Substitutions in a minibinder against a staphylococcal flavodoxin family protein

The starting design is a 63-residue minibinder that lays two helices against a flavodoxin family protein from Staphylococcus. Both the structures and the changes in binding come from computer prediction, with nothing measured at the bench.

Target sequence: MKKGILINASKDDNGTTSSLGQALFSQLNYTEISLKNYHIAQIGQQDNTDELEEVMKQLVDADIIAFGTPIYWSDMTGYLKTFIDRLNELMGLNLESDENPLYEKVSYLIVQGTAPEDAIPGIENVIKHISRRFFMSYCGTITNHQTASNENNKLRDKFYS

Starting design: VENEGDSIPERLRKLRLLRQRLREYARRNRIAPNSPEYDEAADRMFDLFDRGVPAEEILAAFR

A model of the two together, with the target as the first chain:
């Protein structure tokens, strides 16, 4: 059985980011990780209370990762950017193998917000780039419930089945 | 547009083919796997794929 994970990088556990994730994974097996609930330090500020490993362990069993963020100042949240920056710690692994916890997973971007509309391409570029480097398959950006429903149909057809 | 009809498994299959071709291309051109030149070639290849260029055209461009 396939499994999905929503990485919710908003401050609101019950906001639009979560709602779009629920639509994407409607009636499918998934869990939600709210990054605000994990202590993930910026690069160079880690200590023995850091919880990046706890999040990464949950990703190992996922087949689909949706990265969800509102637009703050034309970009993703600091929660998401910090998480992404910390992936730099994985660059010593054989990324084209199961050593890489992200290997061959499907990725989506969920972007909450309507403005500025030119922010979306910049956020997309980041998600596309990490997807390529970690051997994930970037399958799209979701900005509304219609797009989420369309992608849910694709997941139900031939991927989860 | 070109990949609009692809199922997710088919998209994954195409990505595996492109990654294999990238390795072959880099080997033929003596591009080291961890080099900036390798990263640049990978970015070109996968940008075309993300824009919907058919996989067979990309494979031909990276012969």
């Amino acid at each position: 059985m396939k499994k999905g994970i929503l990485i919710n990088a908003s401050k609101d556990d019950n906001g639009t980011t979560s709602s779009l994730g629920q639509a994407l994974f409607s009636q499918l097996n998934y869990t939600e990780i709210s990054l605000k609930n994990y202590h993930i330090a910026q690069i160079g500020q880690q200590d023995n209370t850091d919880e990046l490993e706890e999040v990464m362990k949950q990703l190992v069993d996922a087949d689909i990762i949706a990265f969800g963020t509102p637009i703050y100042w034309s970009d993703m949240t600091g929660y998401l950017k910090t998480f992404i920056d910390r992936l730099n710690e994985l660059m010593g692994l054989n990324l084209e193998s199961d050593e890489n916890p992200l290997y061959e997973k499907v990725s989506y971007l969920i972007v909450q917000g309507t403005a500025p509309e030119d922010a979306i391409p910049g956020i997309e570029n980041v998600i596309k780039h990490i997807s390529r480097r970690f051997f994930m398959s970037y399958c799209g950006t979701i900005t509304n419930h219609q797009t989420a429903s369309n992608e849910n149909n694709k997941l139900r057809d031939k991927f989860y089945s | 547009v070109e990949n609009e009809g692809d199922s997710i498994p088919e998209r994954l299959r195409k990505l595996r083919l492109l990654r294999q071709r990238l390795r072959e291309y880099a080997r033929r051109n003596r591009i080291a796997p961890n080099s900036p030149e390798y990263d640049e070639a990978a970015d070109r290849m996968f940008d075309l794929f993300d824009r919907g260029v058919p996989a067979e055209e990309i494979l031909a461009a990276f012969r």

On the binder's first helix, Ile8, Pro9, Leu12 and Leu15 cover a patch that includes the target's Val106, Ser137, Cys139, Lys158 and Phe159. Binder Arg11 and Arg19 hydrogen-bond to the backbone of a target loop, while Arg16 and Arg23 pair with target Glu104 and Glu96. The second helix brings Asp43, Phe46 and Asp50 up to the target's Arg132 and Lys128.

Round 1 is D43W, which I'd call neutral for predicted binding. The binder's Asp43 forms a salt bridge with target Arg132, whereas tryptophan only grazes it. Binder Asp50 picks up a bridge to the same arginine, which may offset the loss. The starting design remains the running best.

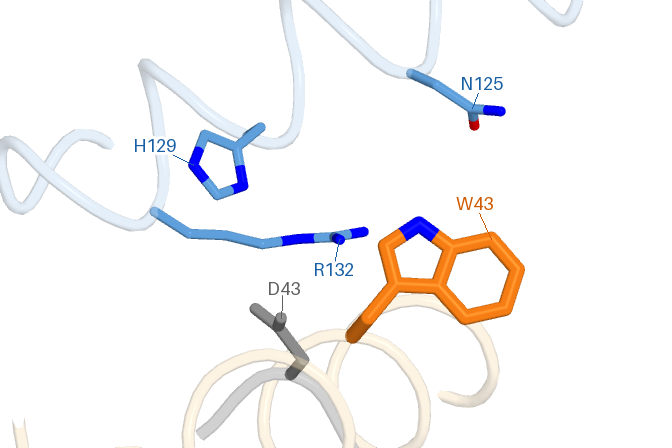
D43W near target Asn125, His129 and Arg132, with the old side chain gray, the new one orange and target residues blue. The close-ups each come from a single predicted structure, whose polar contacts are dashed; the description keeps to bonds found in a majority of the models.

In round 2, D43E renders the binder less sticky in the model. Glutamate keeps the charge that pairs with target Arg132, yet the binder cannot be placed reliably. Since tryptophan is tolerated, size alone is an unlikely cause; the position of the charge may matter.

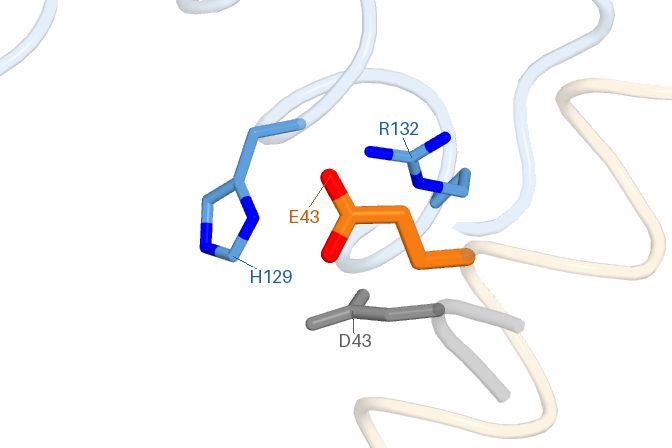
D43E beside target His129 and Arg132.

Round 3, L12H vs. the running best: predicted weaker. Binder Leu12 rests against target Val106 and Ser137, and with histidine the pose becomes uncertain. A flat, polar ring probably fits this partly hydrophobic spot less well than leucine does.

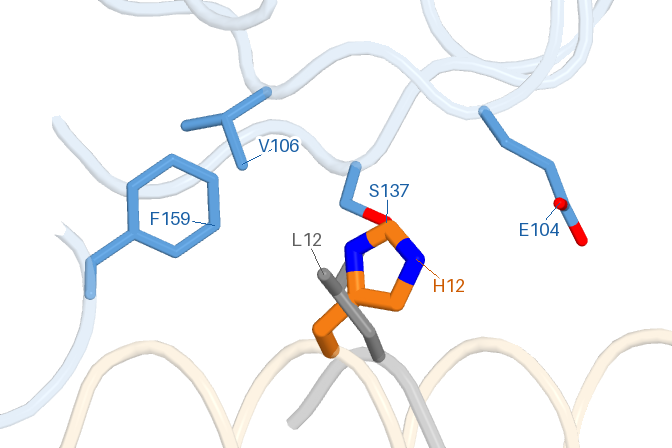
L12H among target Glu104, Val106, Ser137 and Phe159.

Round 4 brings L15I, which I'd call a big winner for predicted binding. Both side chains lie against target Ser137, so the contacts do not explain the gain. Isoleucine branches closer to the backbone and may simply fit more snugly. L15I is carried forward.

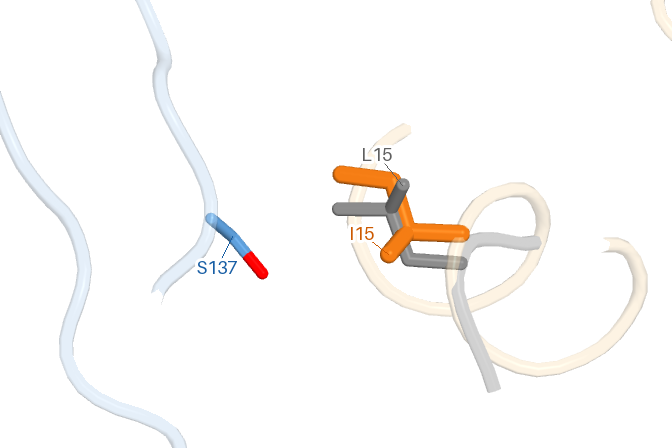
L15I next to target Ser137.

In round 5, R23K/D43E makes the modelled binder far less sticky. In the running best, Arg23 pairs with target Glu96, and Asp43 with Arg132 and Arg133. Both substitutions preserve charge but alter reach, and no dependable pose emerges. D43E is already unfavorable in round 2, so the lysine's share is unknown.

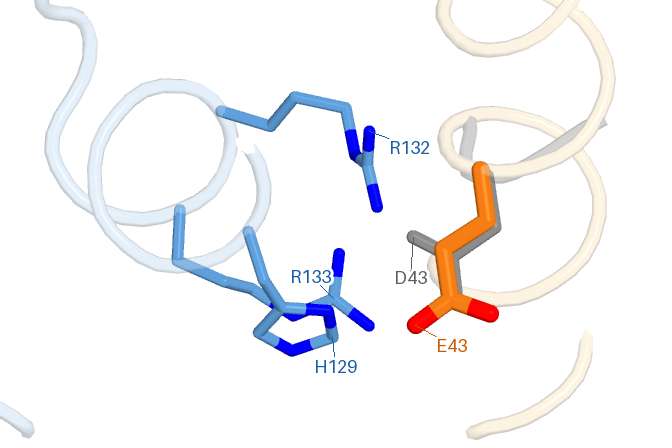
D43E near target His129, Arg132 and Arg133, with the variant laid onto the earlier design's pose.

Round 6, D50R vs. the running best: predicted much weaker. Binder Asp50 touches target Lys128 and forms a salt bridge with Arg132. The arginine variant has no reliable placement, plausibly because it trades that attraction for repulsion from both basic neighbors.

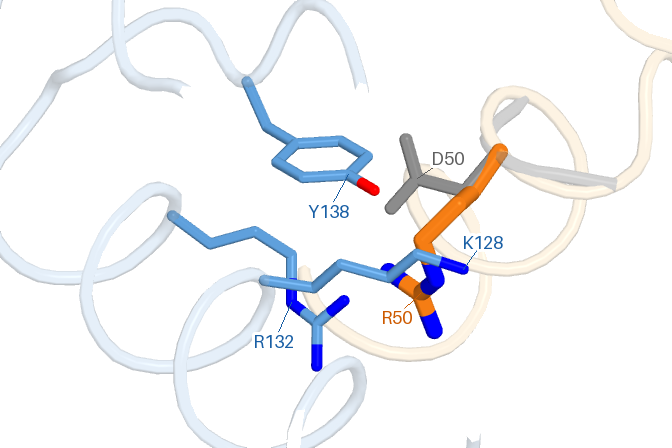
D50R overlaid on the earlier pose, with target Lys128, Arg132 and Tyr138.

Round 7 is E4A/R51E, and I'd call the pair a winner for predicted binding. Binder position 4, in a loop, keeps its backbone hydrogen bond to target Lys154, which needs no particular side chain. Position 51, on the second helix, makes no lasting target contact either way. A more acidic helix might suit the basic surface opposite, but the contacts show no cause and neither substitution can be credited alone. Both join L15I in the running best.

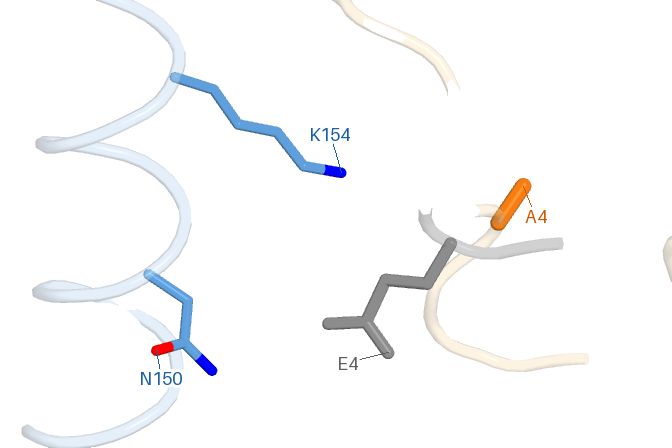
E4A beside target Asn150 and Lys154.

In round 8, D47Q leaves the binder far less sticky by prediction. In the running best, Asp47 on the second helix forms a salt bridge with target Arg132. Glutamine can hydrogen-bond but has no charge, and the docking becomes doubtful, suggesting that the ion pair helps anchor this helix.

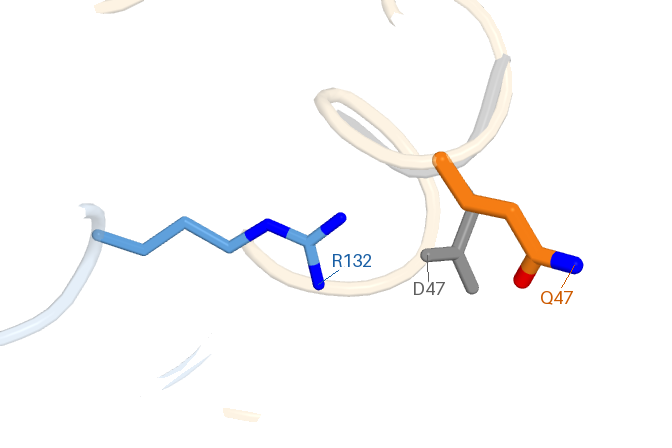
D47Q overlaid on the earlier pose, facing target Arg132.

Round 9, I15F/R19E vs. the running best: predicted much weaker. Binder Ile15 sits against target Ser137, while Arg19 leans on Phe135 and hydrogen-bonds to the backbone of Met136. The variant finds no convincing pose. The ring may crowd the loop, and glutamate cannot donate arginine's hydrogen bond, but their effects are not separable.

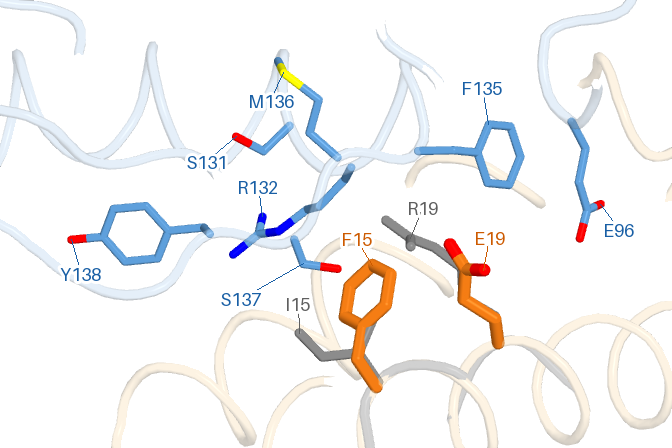
I15F/R19E overlaid on the earlier pose, with target Glu96, Arg132, Phe135, Met136 and Ser137.

Round 10 tries D50Y, which I'd call a loser for predicted binding. Tyrosine keeps the aspartate's contacts with target Lys128 and Tyr138 but not its salt bridge to Arg132. The bridges from binder Asp43 to Arg133 and Asp47 to Arg132 also vanish, though binder Ala42 now touches Arg132. Together with D50R, this suggests position 50 favors negative charge, with reversal costlier than removal.

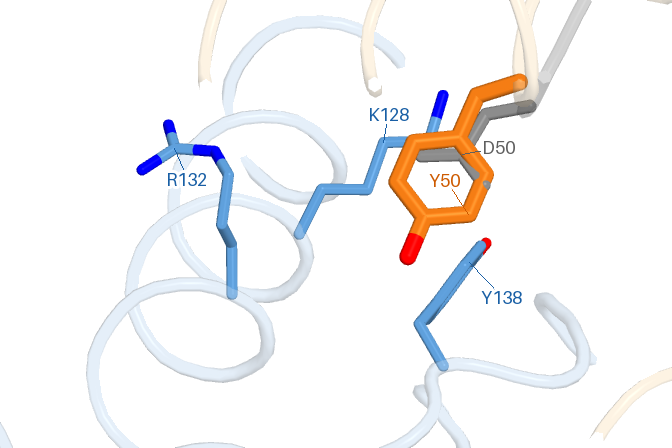
D50Y among target Lys128, Arg132 and Tyr138.

In round 11, D47S renders the modelled binder far less sticky. Serine is too short and neutral to reproduce the salt bridge to target Arg132, and the pose is unresolved. With glutamine faring similarly, the missing charge is the likely common cause.

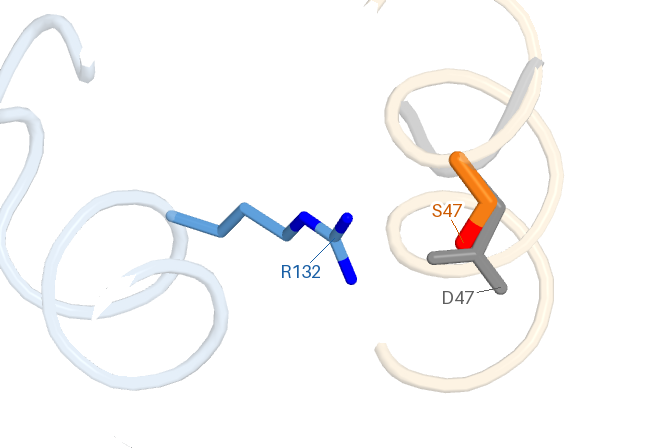
D47S overlaid on the earlier pose, facing target Arg132.

Round 12, L12F vs. the running best: predicted much weaker. Binder Leu12 nestles against target Val106, and with phenylalanine the model cannot settle on a placement. Hydrophobicity alone seems insufficient. Like histidine, this side chain is a rigid ring, so leucine's shape may be what counts.

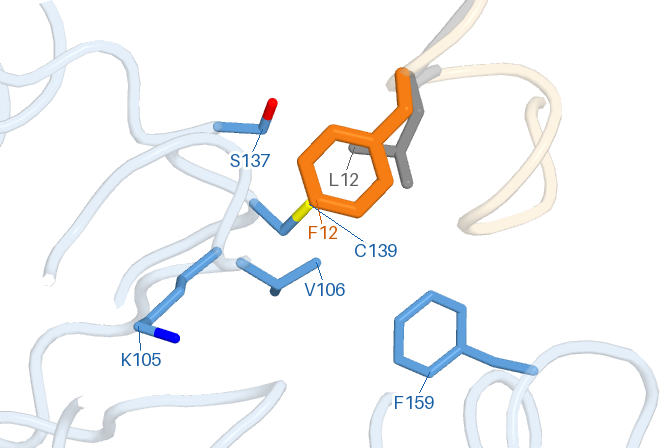
L12F overlaid on the earlier pose, near target Val106, Ser137, Cys139 and Phe159.

Round 13 is R19I/D47S, which I'd call a heavy loser for predicted binding. The binder docks differently: position 19 leaves target Phe135 and Met136 for Val60 and Asp61, and Ser47 has no stable partner in place of Arg132. D47S is very costly by itself, so this says little about the isoleucine.

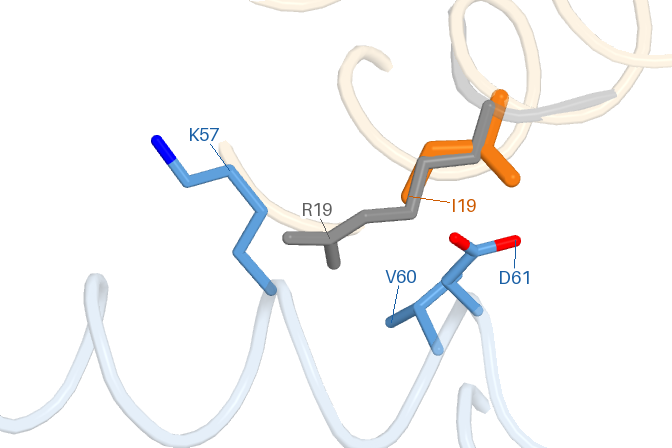
R19I near target Lys57, Val60 and Asp61, with the old binder laid onto the new pose.

In round 14, A42Q makes the binder stickier in the model. Ala42, on its second helix, only brushes target Arg133. Glutamine reaches far enough to hydrogen-bond with Arg133 and with the backbone of Arg132, against which it also lies. Binder Phe46 gains a backbone hydrogen bond to Arg132 too. These added polar contacts probably explain the gain, and A42Q joins the running best.

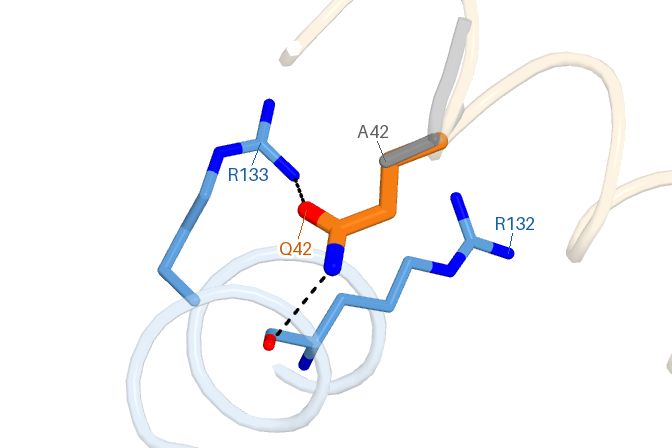
A42Q beside target Arg132 and Arg133.

Round 15, F46W vs. the running best: predicted much weaker. Binder Phe46 lies against target Arg132, amid the residues that bond to that arginine. With tryptophan no trustworthy pose appears, perhaps because the larger ring disturbs this close arrangement.

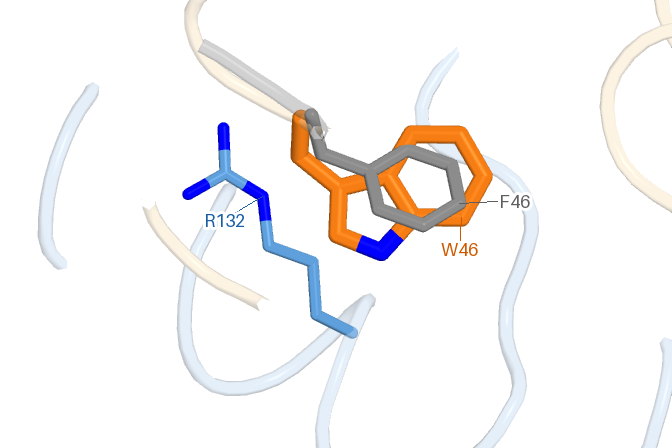
F46W overlaid on the earlier pose, next to target Arg132.

Round 16 is R19A, and I'd call it a loser for predicted binding. Alanine still touches target Phe135, and now Glu96, but the hydrogen bond to the Met136 backbone is gone and the binder shifts. Its Arg11 leaves target Tyr138 and Cys139 for Ser137, and Ile8 loses Lys154, while Pro9 and Leu12 gain Phe159 and Glu104. Arg19 therefore seems to hold the first helix in register, consistent with the paired substitutions at this position.

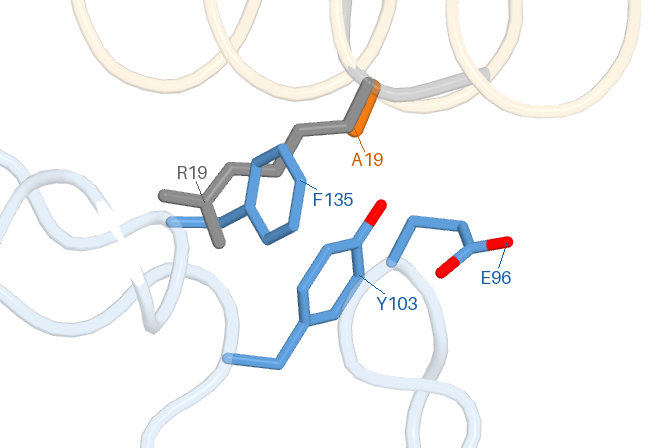
R19A near target Glu96, Tyr103 and Phe135, with the old binder laid onto the new pose.

In round 17, D43E renders the running best less sticky by prediction. Glutamate keeps the salt bridge to target Arg132 and adds a hydrogen bond to His129, but loses the bridge to Arg133. Binder Asp39 also loses touch with Arg133, and Gln42 gives up its hydrogen bonds to Arg132 and Arg133. The longer acid appears to unsettle its neighbors' contacts.

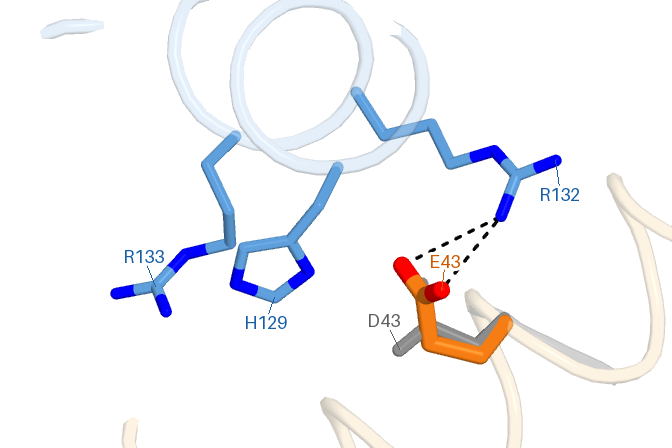
D43E among target His129, Arg132 and Arg133.

The best design overall is E4A/L15I/A42Q/R51E, with a confidently modelled interface and predicted binding far better than the start.

Final design: VENAGDSIPERLRKIRLLRQRLREYARRNRIAPNSPEYDEAQDRMFDLFDEGVPAEEILAAFR

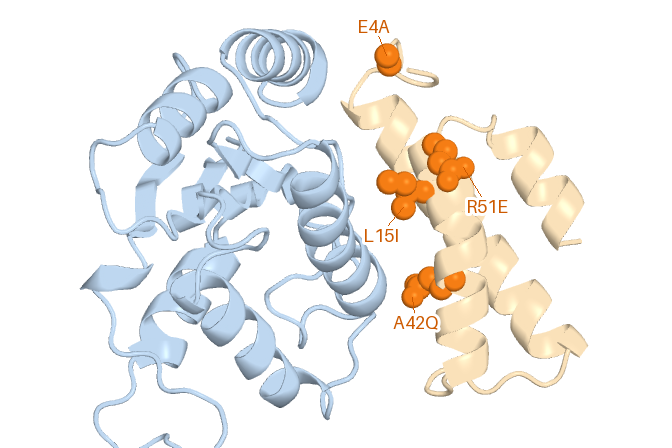
The final complex, with the target pale blue, the binder pale orange and side chains that differ from the start as orange spheres.

On the binder's first helix, the predictions favor aliphatic side chains of the right shape: leucine at 12 against target Val106 and isoleucine at 15 against Ser137. They also favor arginine at 19, reaching the target's backbone at Met136. Binder Ile8, Pro9, Arg11 and Arg23 complete this side of the interface, though none is varied alone.

On the second helix, the predictions favor surrounding the target's Arg132 and Arg133 with acidic and hydrogen-bonding partners. That means aspartate at 47 and 50, glutamine at 42, and phenylalanine at 46 as a surface for Arg132 to rest on. Position 43 works with aspartate and, in the starting design, tolerates tryptophan. The changes they disfavor are rings at 12, tryptophan at 46, glutamate at 43, loss of Arg19, and loss of negative charge at 47 or 50.